The starting design is a 123-residue nanobody (VHH) against an RsaL-like HTH domain-containing protein from Betaproteobacteria. All structures and binding effects described here are computational estimates that experiments would still have to confirm.

Target sequence: MKLKIYTGAEVRELRRKLHLNQSEFWAPFQTTQSGGSRYESGREIPDPVQVLLNIAFGTDAKAAAIFDELRAFGNPKNKAKAAQGEAK

Starting design: EVQLLESGGGEVQPGGSLRLSCAASGFTIRFALLSWYRQAPGKQREWVSIIMLGGYTYYAESVKGRFTISRDNAKNTLYLQMSSLRAEDTAVYYCARIVVSDSGDEGETIIYWGQGTLVTVKP

In silico complex, binder last:
Amino acid sequence: MKLKIYTGAEVRELRRKLHLNQSEFWAPFQTTQSGGSRYESGREIPDPVQVLLNIAFGTDAKAAAIFDELRAFGNPKNKAKAAQGEAK
Amino acid sequence: EVQLLESGGGEVQPGGSLRLSCAASGFTIRFALLSWYRQAPGKQREWVSIIMLGGYTYYAESVKGRFTISRDNAKNTLYLQMSSLRAEDTAVYYCARIVVSDSGDEGETIIYWGQGTLVTVKP
């Protein structure tokens, strides 16, 4: 899984482009206003949040790849299907 | 290719209602960041509403309580339900998809626009 690593500054600029305050922007990521404020001020954004940002804002190809990898991990039947697809 | 096609615009009396549709193709709206904008004659394009992952919705203050954004993932279609329409709501309405590209370390924000649908609220 290849992720774009968002910095706090990049996320702050993106939030402003979307016309959202911190509470509004961070809620879909299960992050409080205060937590989001700390990220935007330079606290490292945790990997699970980075995954969500890549799904929410990334290209269709990236979002699909992340989704498929997570489904394979959480469901052994899906993992077997993903392994067969890799052989091709 | 990404395509957005708005429909449902028309003429309506003050206080009336109208539902706009934005049919999406070339991507699945379930993961997408989708927004409505509008542009009145002689004015700059203005943000109206956004729907985010997890069903979070937000509105410009000027339309809050009167407009509702929603999506139907099965139909791959974004909606804007407009009610209590006023003359000030007269505009071309655009749906938009916002994507952050993978190019470079900072990424680039790309906005895909539909062609727009005209809403006219008679004085």

Residues are numbered sequentially along each chain, without an antibody numbering scheme.

All three binding loops meet the target. In CDR1, F31 rests on target A63, and L33 on target L18 and F57. In CDR2, I50, M52, Y56 and Y58 spread over target L18, L20, E24, A27, P28 and Q30, while framework W47 leans on target H19. In CDR3, I98 and V99 meet target L18 and T59, and V100 sits among target K4, Y6, L14 and F57. Binder R97 and D102 form salt bridges with target D60 and K62, respectively. This design is the current lead at the outset.

## Mutant 1: Y56N

Predicted affinity falls sharply with Y56N in CDR2. The tyrosine lies against target A27 and P28 and hydrogen-bonds to the A27 backbone and to Q30. With asparagine, the binder cannot be placed reliably. A short amide probably cannot replace the ring's surface or reach, and Y56 stays.

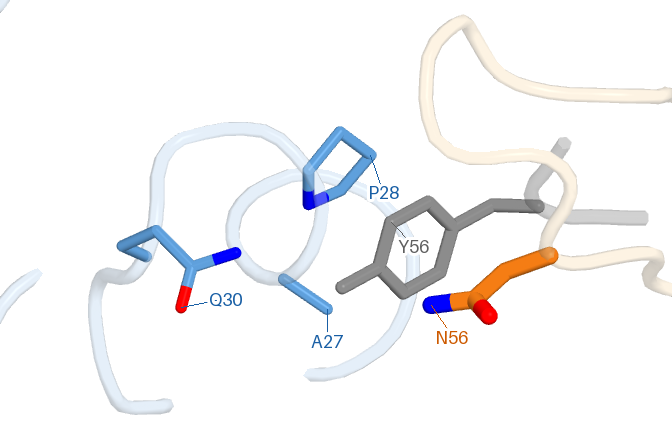
Y56N beside target A27, P28 and Q30, with the old side chain gray, the new one orange and target residues blue. In every panel, a dashed line is a polar contact in that particular model; the text counts only contacts that most of the models share.

## Mutant 2: F31W

F31W in CDR1 ranks about level with the current lead. Phenylalanine rests on target A63, whereas tryptophan only grazes target A56. The larger ring seems to find no useful extra surface, and it is not adopted.

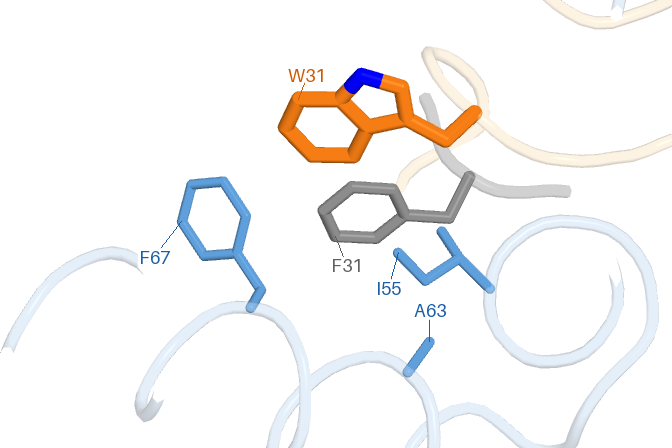
F31W with target I55, A63 and F67.

## Mutant 3: E106D

E106D in CDR3 leaves predicted affinity essentially unchanged. Glutamate makes only glancing contact with target K4 and E10, and the shorter aspartate keeps a negative charge near the acidic E10. Neither appears to contribute much, so E106 remains.

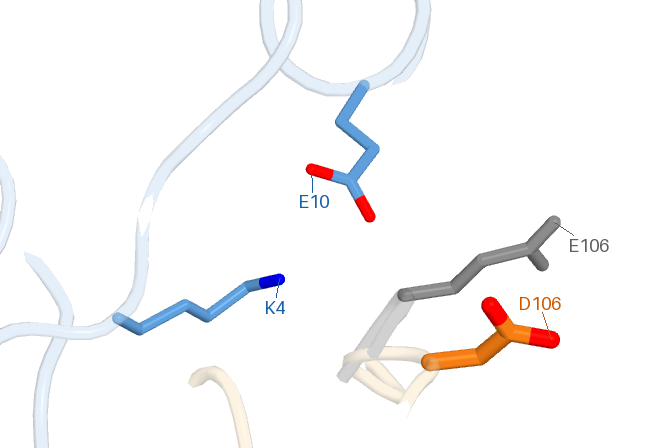
E106D with target K4 and E10.

## Mutant 4: Y56L

The Y56L mutant is predicted to bind far more weakly and is dropped. Leucine is hydrophobic, but it has neither the flat ring that covers target A27 and P28 nor a hydroxyl for hydrogen bonding. Its position is uncertain, though the result suggests that hydrophobicity alone is insufficient here.

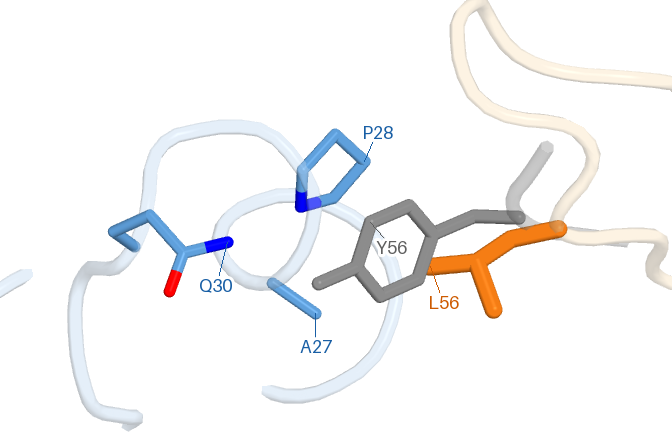
Y56L near target A27, P28 and Q30.

## Mutant 5: G26E

The calculation is indifferent to G26E in CDR1. Glycine and glutamate both just brush target D60. The position seems too peripheral for the added charge to matter, and the current lead keeps its glycine.

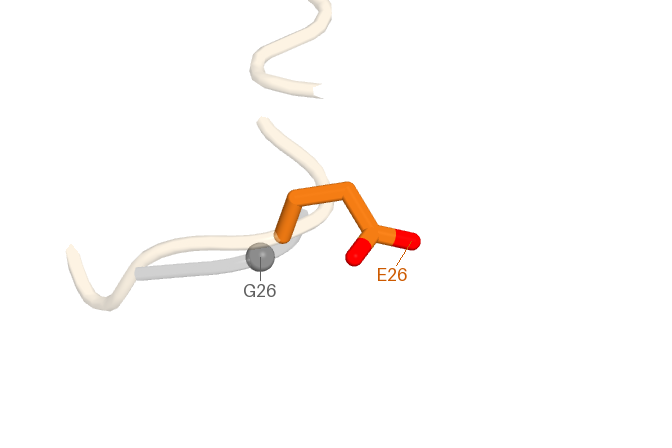
G26E, with no target residue close enough to be drawn.

## Mutant 6: Y58R

Y58R in CDR2 ranks lower and is set aside. Tyrosine lies across target L20 and E24 and hydrogen-bonds to the E24 backbone. Arginine could in principle pair with that glutamate, but no dependable arrangement emerges. Its charge may sit poorly beside the nonpolar L20.

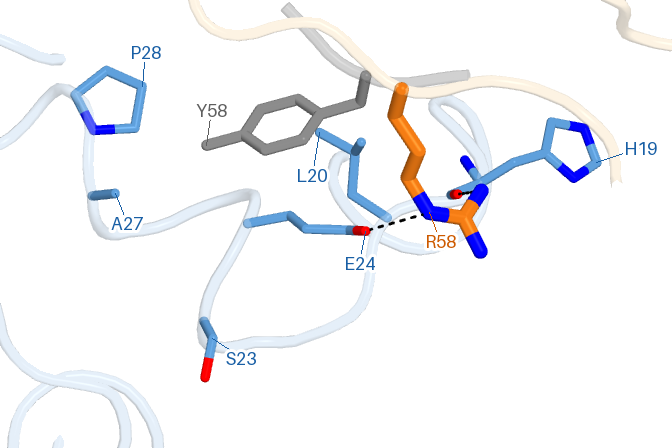
Y58R among target H19, L20, S23, E24, A27 and P28.

## Mutant 7: V99G

V99G in CDR3 is strongly disfavored by the calculation. Valine presses against target T59, and the glycine mutant has no trustworthy placement. Besides removing that side chain, glycine may loosen the loop just where binder V100 pairs its backbone with target F57. V99 is retained.

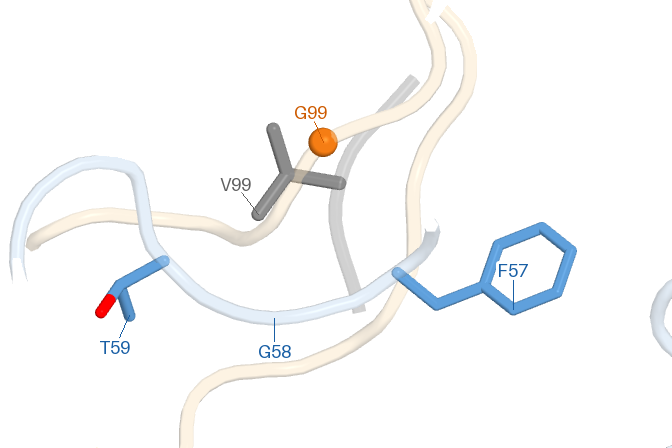
V99G alongside target F57, G58 and T59.

## Mutant 8: Y56P

Y56P underperforms badly in silico and is discarded. It removes the ring and hydroxyl that engage target A27, P28 and Q30, and leaves the binding mode unresolved. Proline may also distort CDR2, although losing tyrosine could be explanation enough, given the asparagine and leucine results.

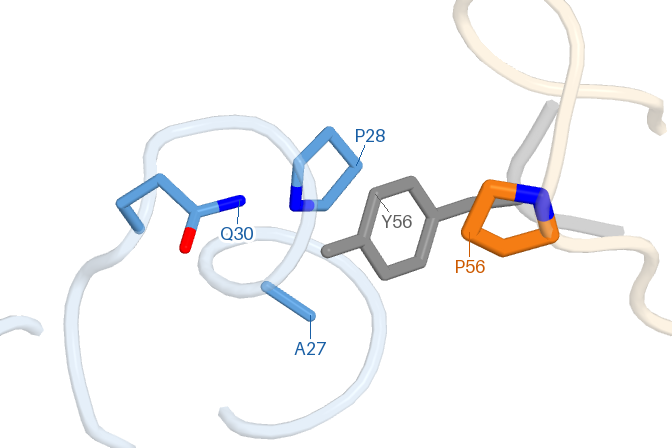
Y56P with target A27, P28 and Q30.

## Mutant 9: Y56I

With Y56I, predicted affinity again falls steeply, and the current lead stands. The model cannot say where isoleucine sits. Like leucine, this branched side chain is probably a poor substitute for an aromatic face against target A27 and P28.

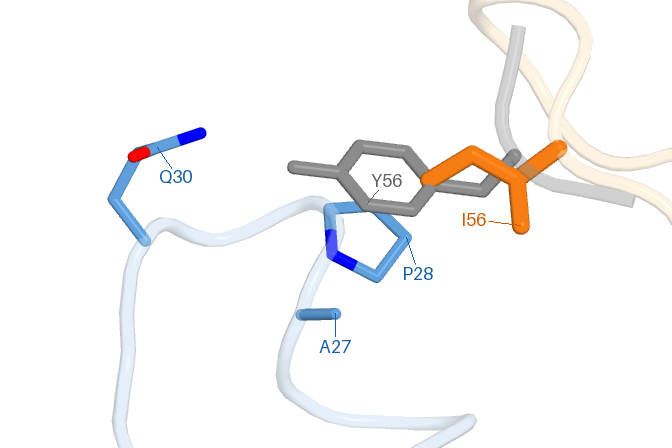
Y56I next to target A27, P28 and Q30.

## Mutant 10: G107S

Predicted affinity rises with G107S in CDR3, and this mutant becomes the current lead. Glycine scarcely reaches target K4, while serine rests against it and forms a hydrogen bond. A small polar side chain plausibly suits the lysine and may also steady the loop.

Contacts shift elsewhere too. Binder L33 leaves target L18 and, along with binder L53, meets target A56, while binder I98 gains target K17. Some of the benefit may come from this resettling.

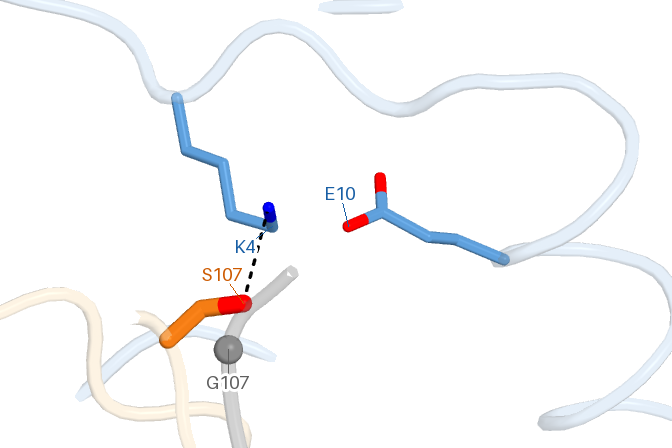
G107S with target K4 and E10.

## Mutant 11: Y58P

Y58P ranks far lower than the current lead, which now carries S107. The tyrosine that engages target L20 and E24 is gone, and no reliable complex is predicted. Proline restricts the backbone and lacks an amide hydrogen, so it may disrupt the strand at the end of CDR2. Y58 stays.

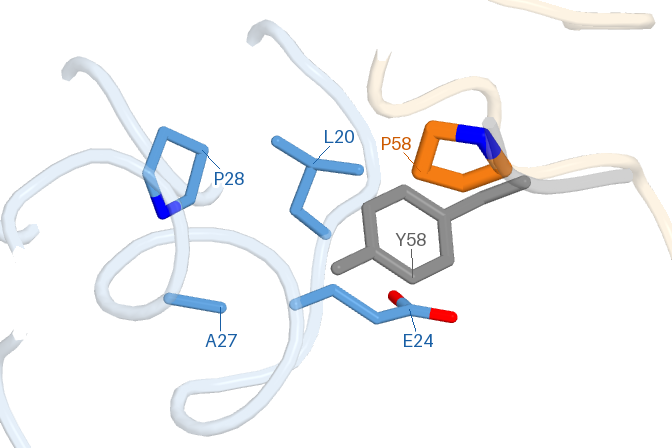
Y58P near target L20, E24, A27 and P28.

## Mutant 12: D102N

The CDR3 mutant D102N is predicted to bind more weakly and is not kept. In the current lead, aspartate touches target K4 and forms a salt bridge with target K62. Asparagine is similar in size but neutral, which points to charge as the useful feature between these lysines, although the mutant's geometry is uncertain.

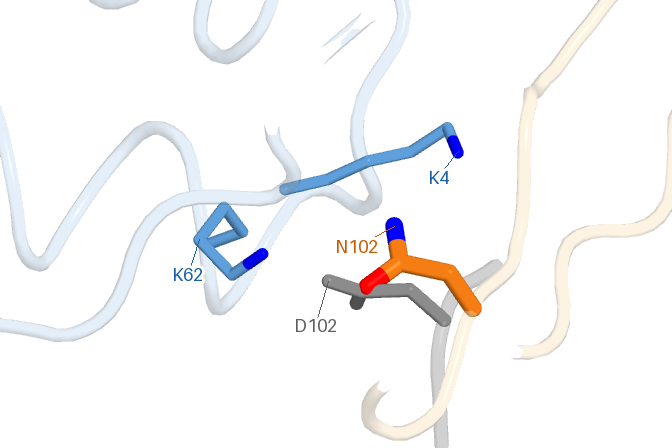
D102N with target K4 and K62.

## Mutant 13: Y56L

Repeated on the S107 background, Y56L again ranks far lower, and tyrosine remains. Here Y56 covers target A27 and P28 without its earlier hydrogen bonds, yet leucine still yields no credible placement. This suggests that the ring's fit matters more than those bonds.

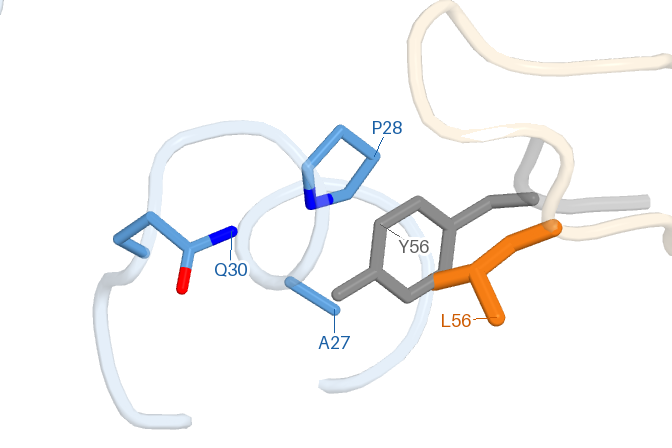
Y56L laid onto the earlier design's pose, with target A27, P28 and Q30.

## Mutant 14: S101D

S101D in CDR3 outperforms the current lead in silico and is carried forward alongside G107S. Serine only skims target T59, whereas aspartate settles against it. No new salt bridge or hydrogen bond appears, so the fuller contact is the only visible explanation, and any role for the charge is unclear.

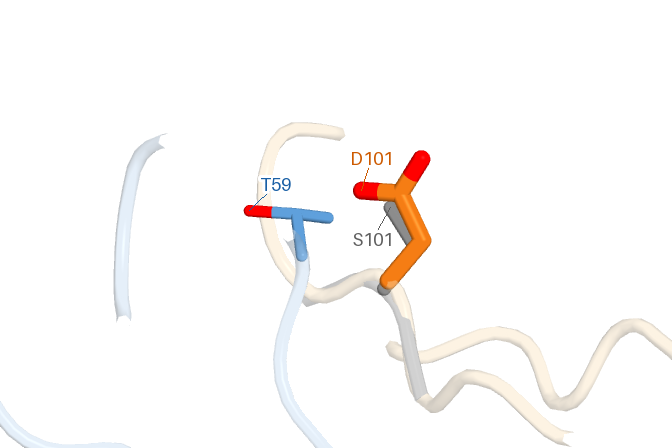
S101D beside target T59.

## Mutant 15: S107D

Predicted affinity holds about steady with S107D. Like serine, aspartate lies against target K4, and it adds a salt bridge there, while binder Y56 regains its hydrogen bond to the target A27 backbone. However, the new carboxylate is also close to target E10. Attraction and repulsion may cancel, and S107 stays.

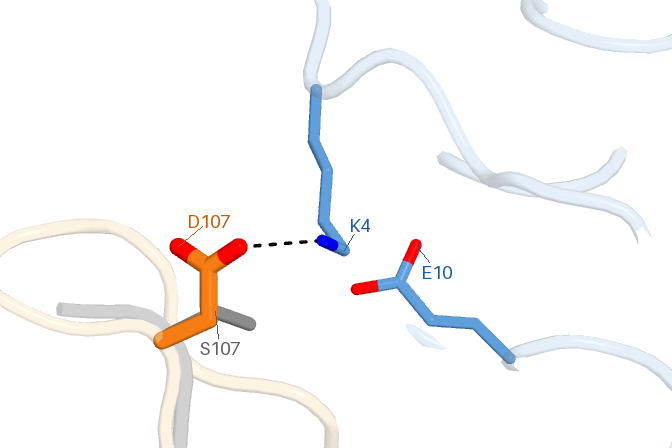
S107D with target K4 and E10.

## Mutant 16: Y56R

The calculation heavily disfavors Y56R, so the current lead is unchanged. Arginine gives up the tyrosine's contact with target A27 and P28 and merely brushes target Q30. Binder Y58 also loses its hydrogen bond to the target E24 backbone, and binder T109 parts from target K17. The ring at position 56 may therefore help seat the wider interface.

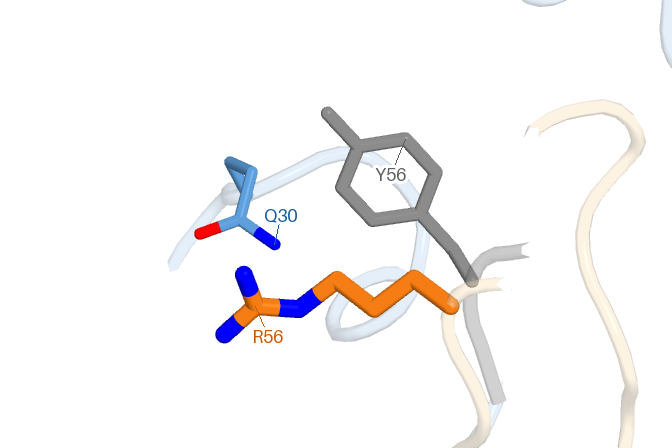
Y56R with target Q30, the old binder laid onto the new pose.

## Mutant 17: Y58A

Y58A ranks about the same as the current lead and is not adopted. Alanine still touches target E24 but loses target L20 and the backbone hydrogen bond, while binder Y56 gains a possibly compensating bond to target Q30. The ring at 58 thus looks dispensable. Arginine and proline probably suffer from what they introduce, a long charged side chain and a constrained backbone.

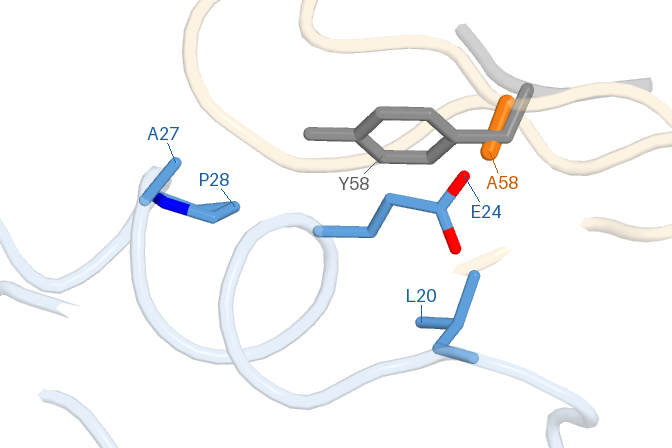
Y58A near target L20, E24, A27 and P28.

## Mutant 18: L33P

With L33P in CDR1, the design is predicted to bind far more tightly and becomes the current lead. Proline meets target A56 and F57 just as leucine does, so the local contacts do not explain the gain.

Elsewhere, the backbone of binder T28 now hydrogen-bonds to target D60, and binder L53 reaches target F29. Binder R97 trades its salt bridge with target D60 for a hydrogen bond to the target G58 backbone. A compact, rigid proline may shape CDR1 so that all three loops seat better.

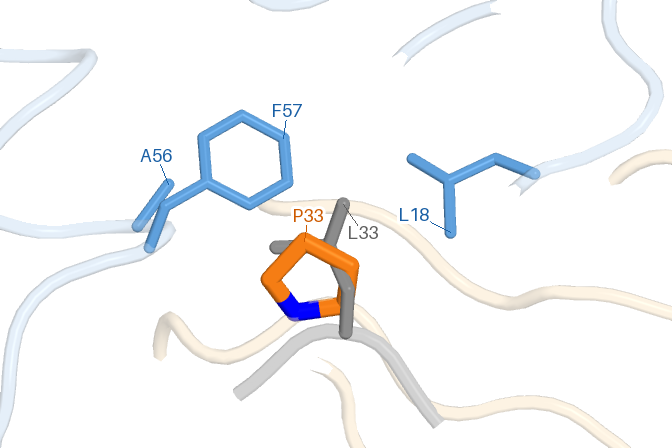
L33P with target L18, A56 and F57.

## The final design

The best design overall combines L33P, S101D and G107S. It ranks far higher than the start, and its interface is predicted with confidence.

Final sequence: EVQLLESGGGEVQPGGSLRLSCAASGFTIRFAPLSWYRQAPGKQREWVSIIMLGGYTYYAESVKGRFTISRDNAKNTLYLQMSSLRAEDTAVYYCARIVVDDSGDESETIIYWGQGTLVTVKP

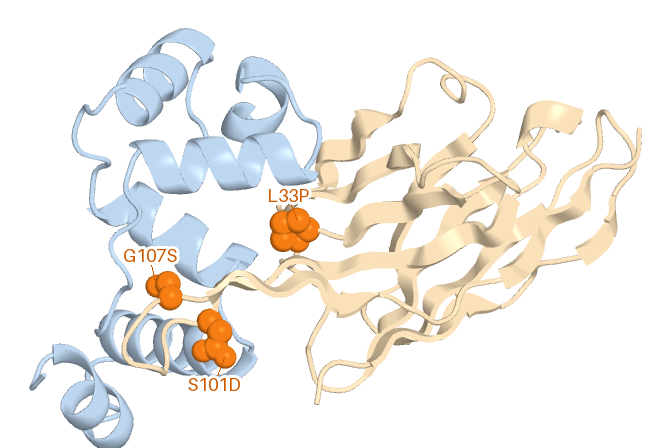
The whole final complex, with the target pale blue, the binder pale orange and side chains that differ from the start as orange spheres.

## What this target wants from a binder

The predictions favor a largely nonpolar interface supported by well-placed polar groups. The clearest preference is for tyrosine at binder position 56, over target A27 and P28. Asparagine, leucine, isoleucine, proline and arginine all rank far lower there, and other aromatics are untested. Proline is favored over leucine at 33, against target A56 and F57, and valine over glycine at 99, against target T59. Binder I50, M52, L53, I98 and V100 supply further hydrophobic contact in the model, though no mutant tests them.

In CDR3, the calculation favors aspartate at 101 against target T59, a negative charge at 102 for target K62, and serine at 107 for target K4. Aspartate at 107 brings no further gain, perhaps because target E10 is so near. Binder positions 26, 31 and 106 each tolerate the one mutation tried, without benefit.

The changes to avoid, on these predictions, are removing the ring at 56, putting glycine at 99, neutralizing 102, and placing arginine or proline at 58, where tyrosine and alanine serve about equally well.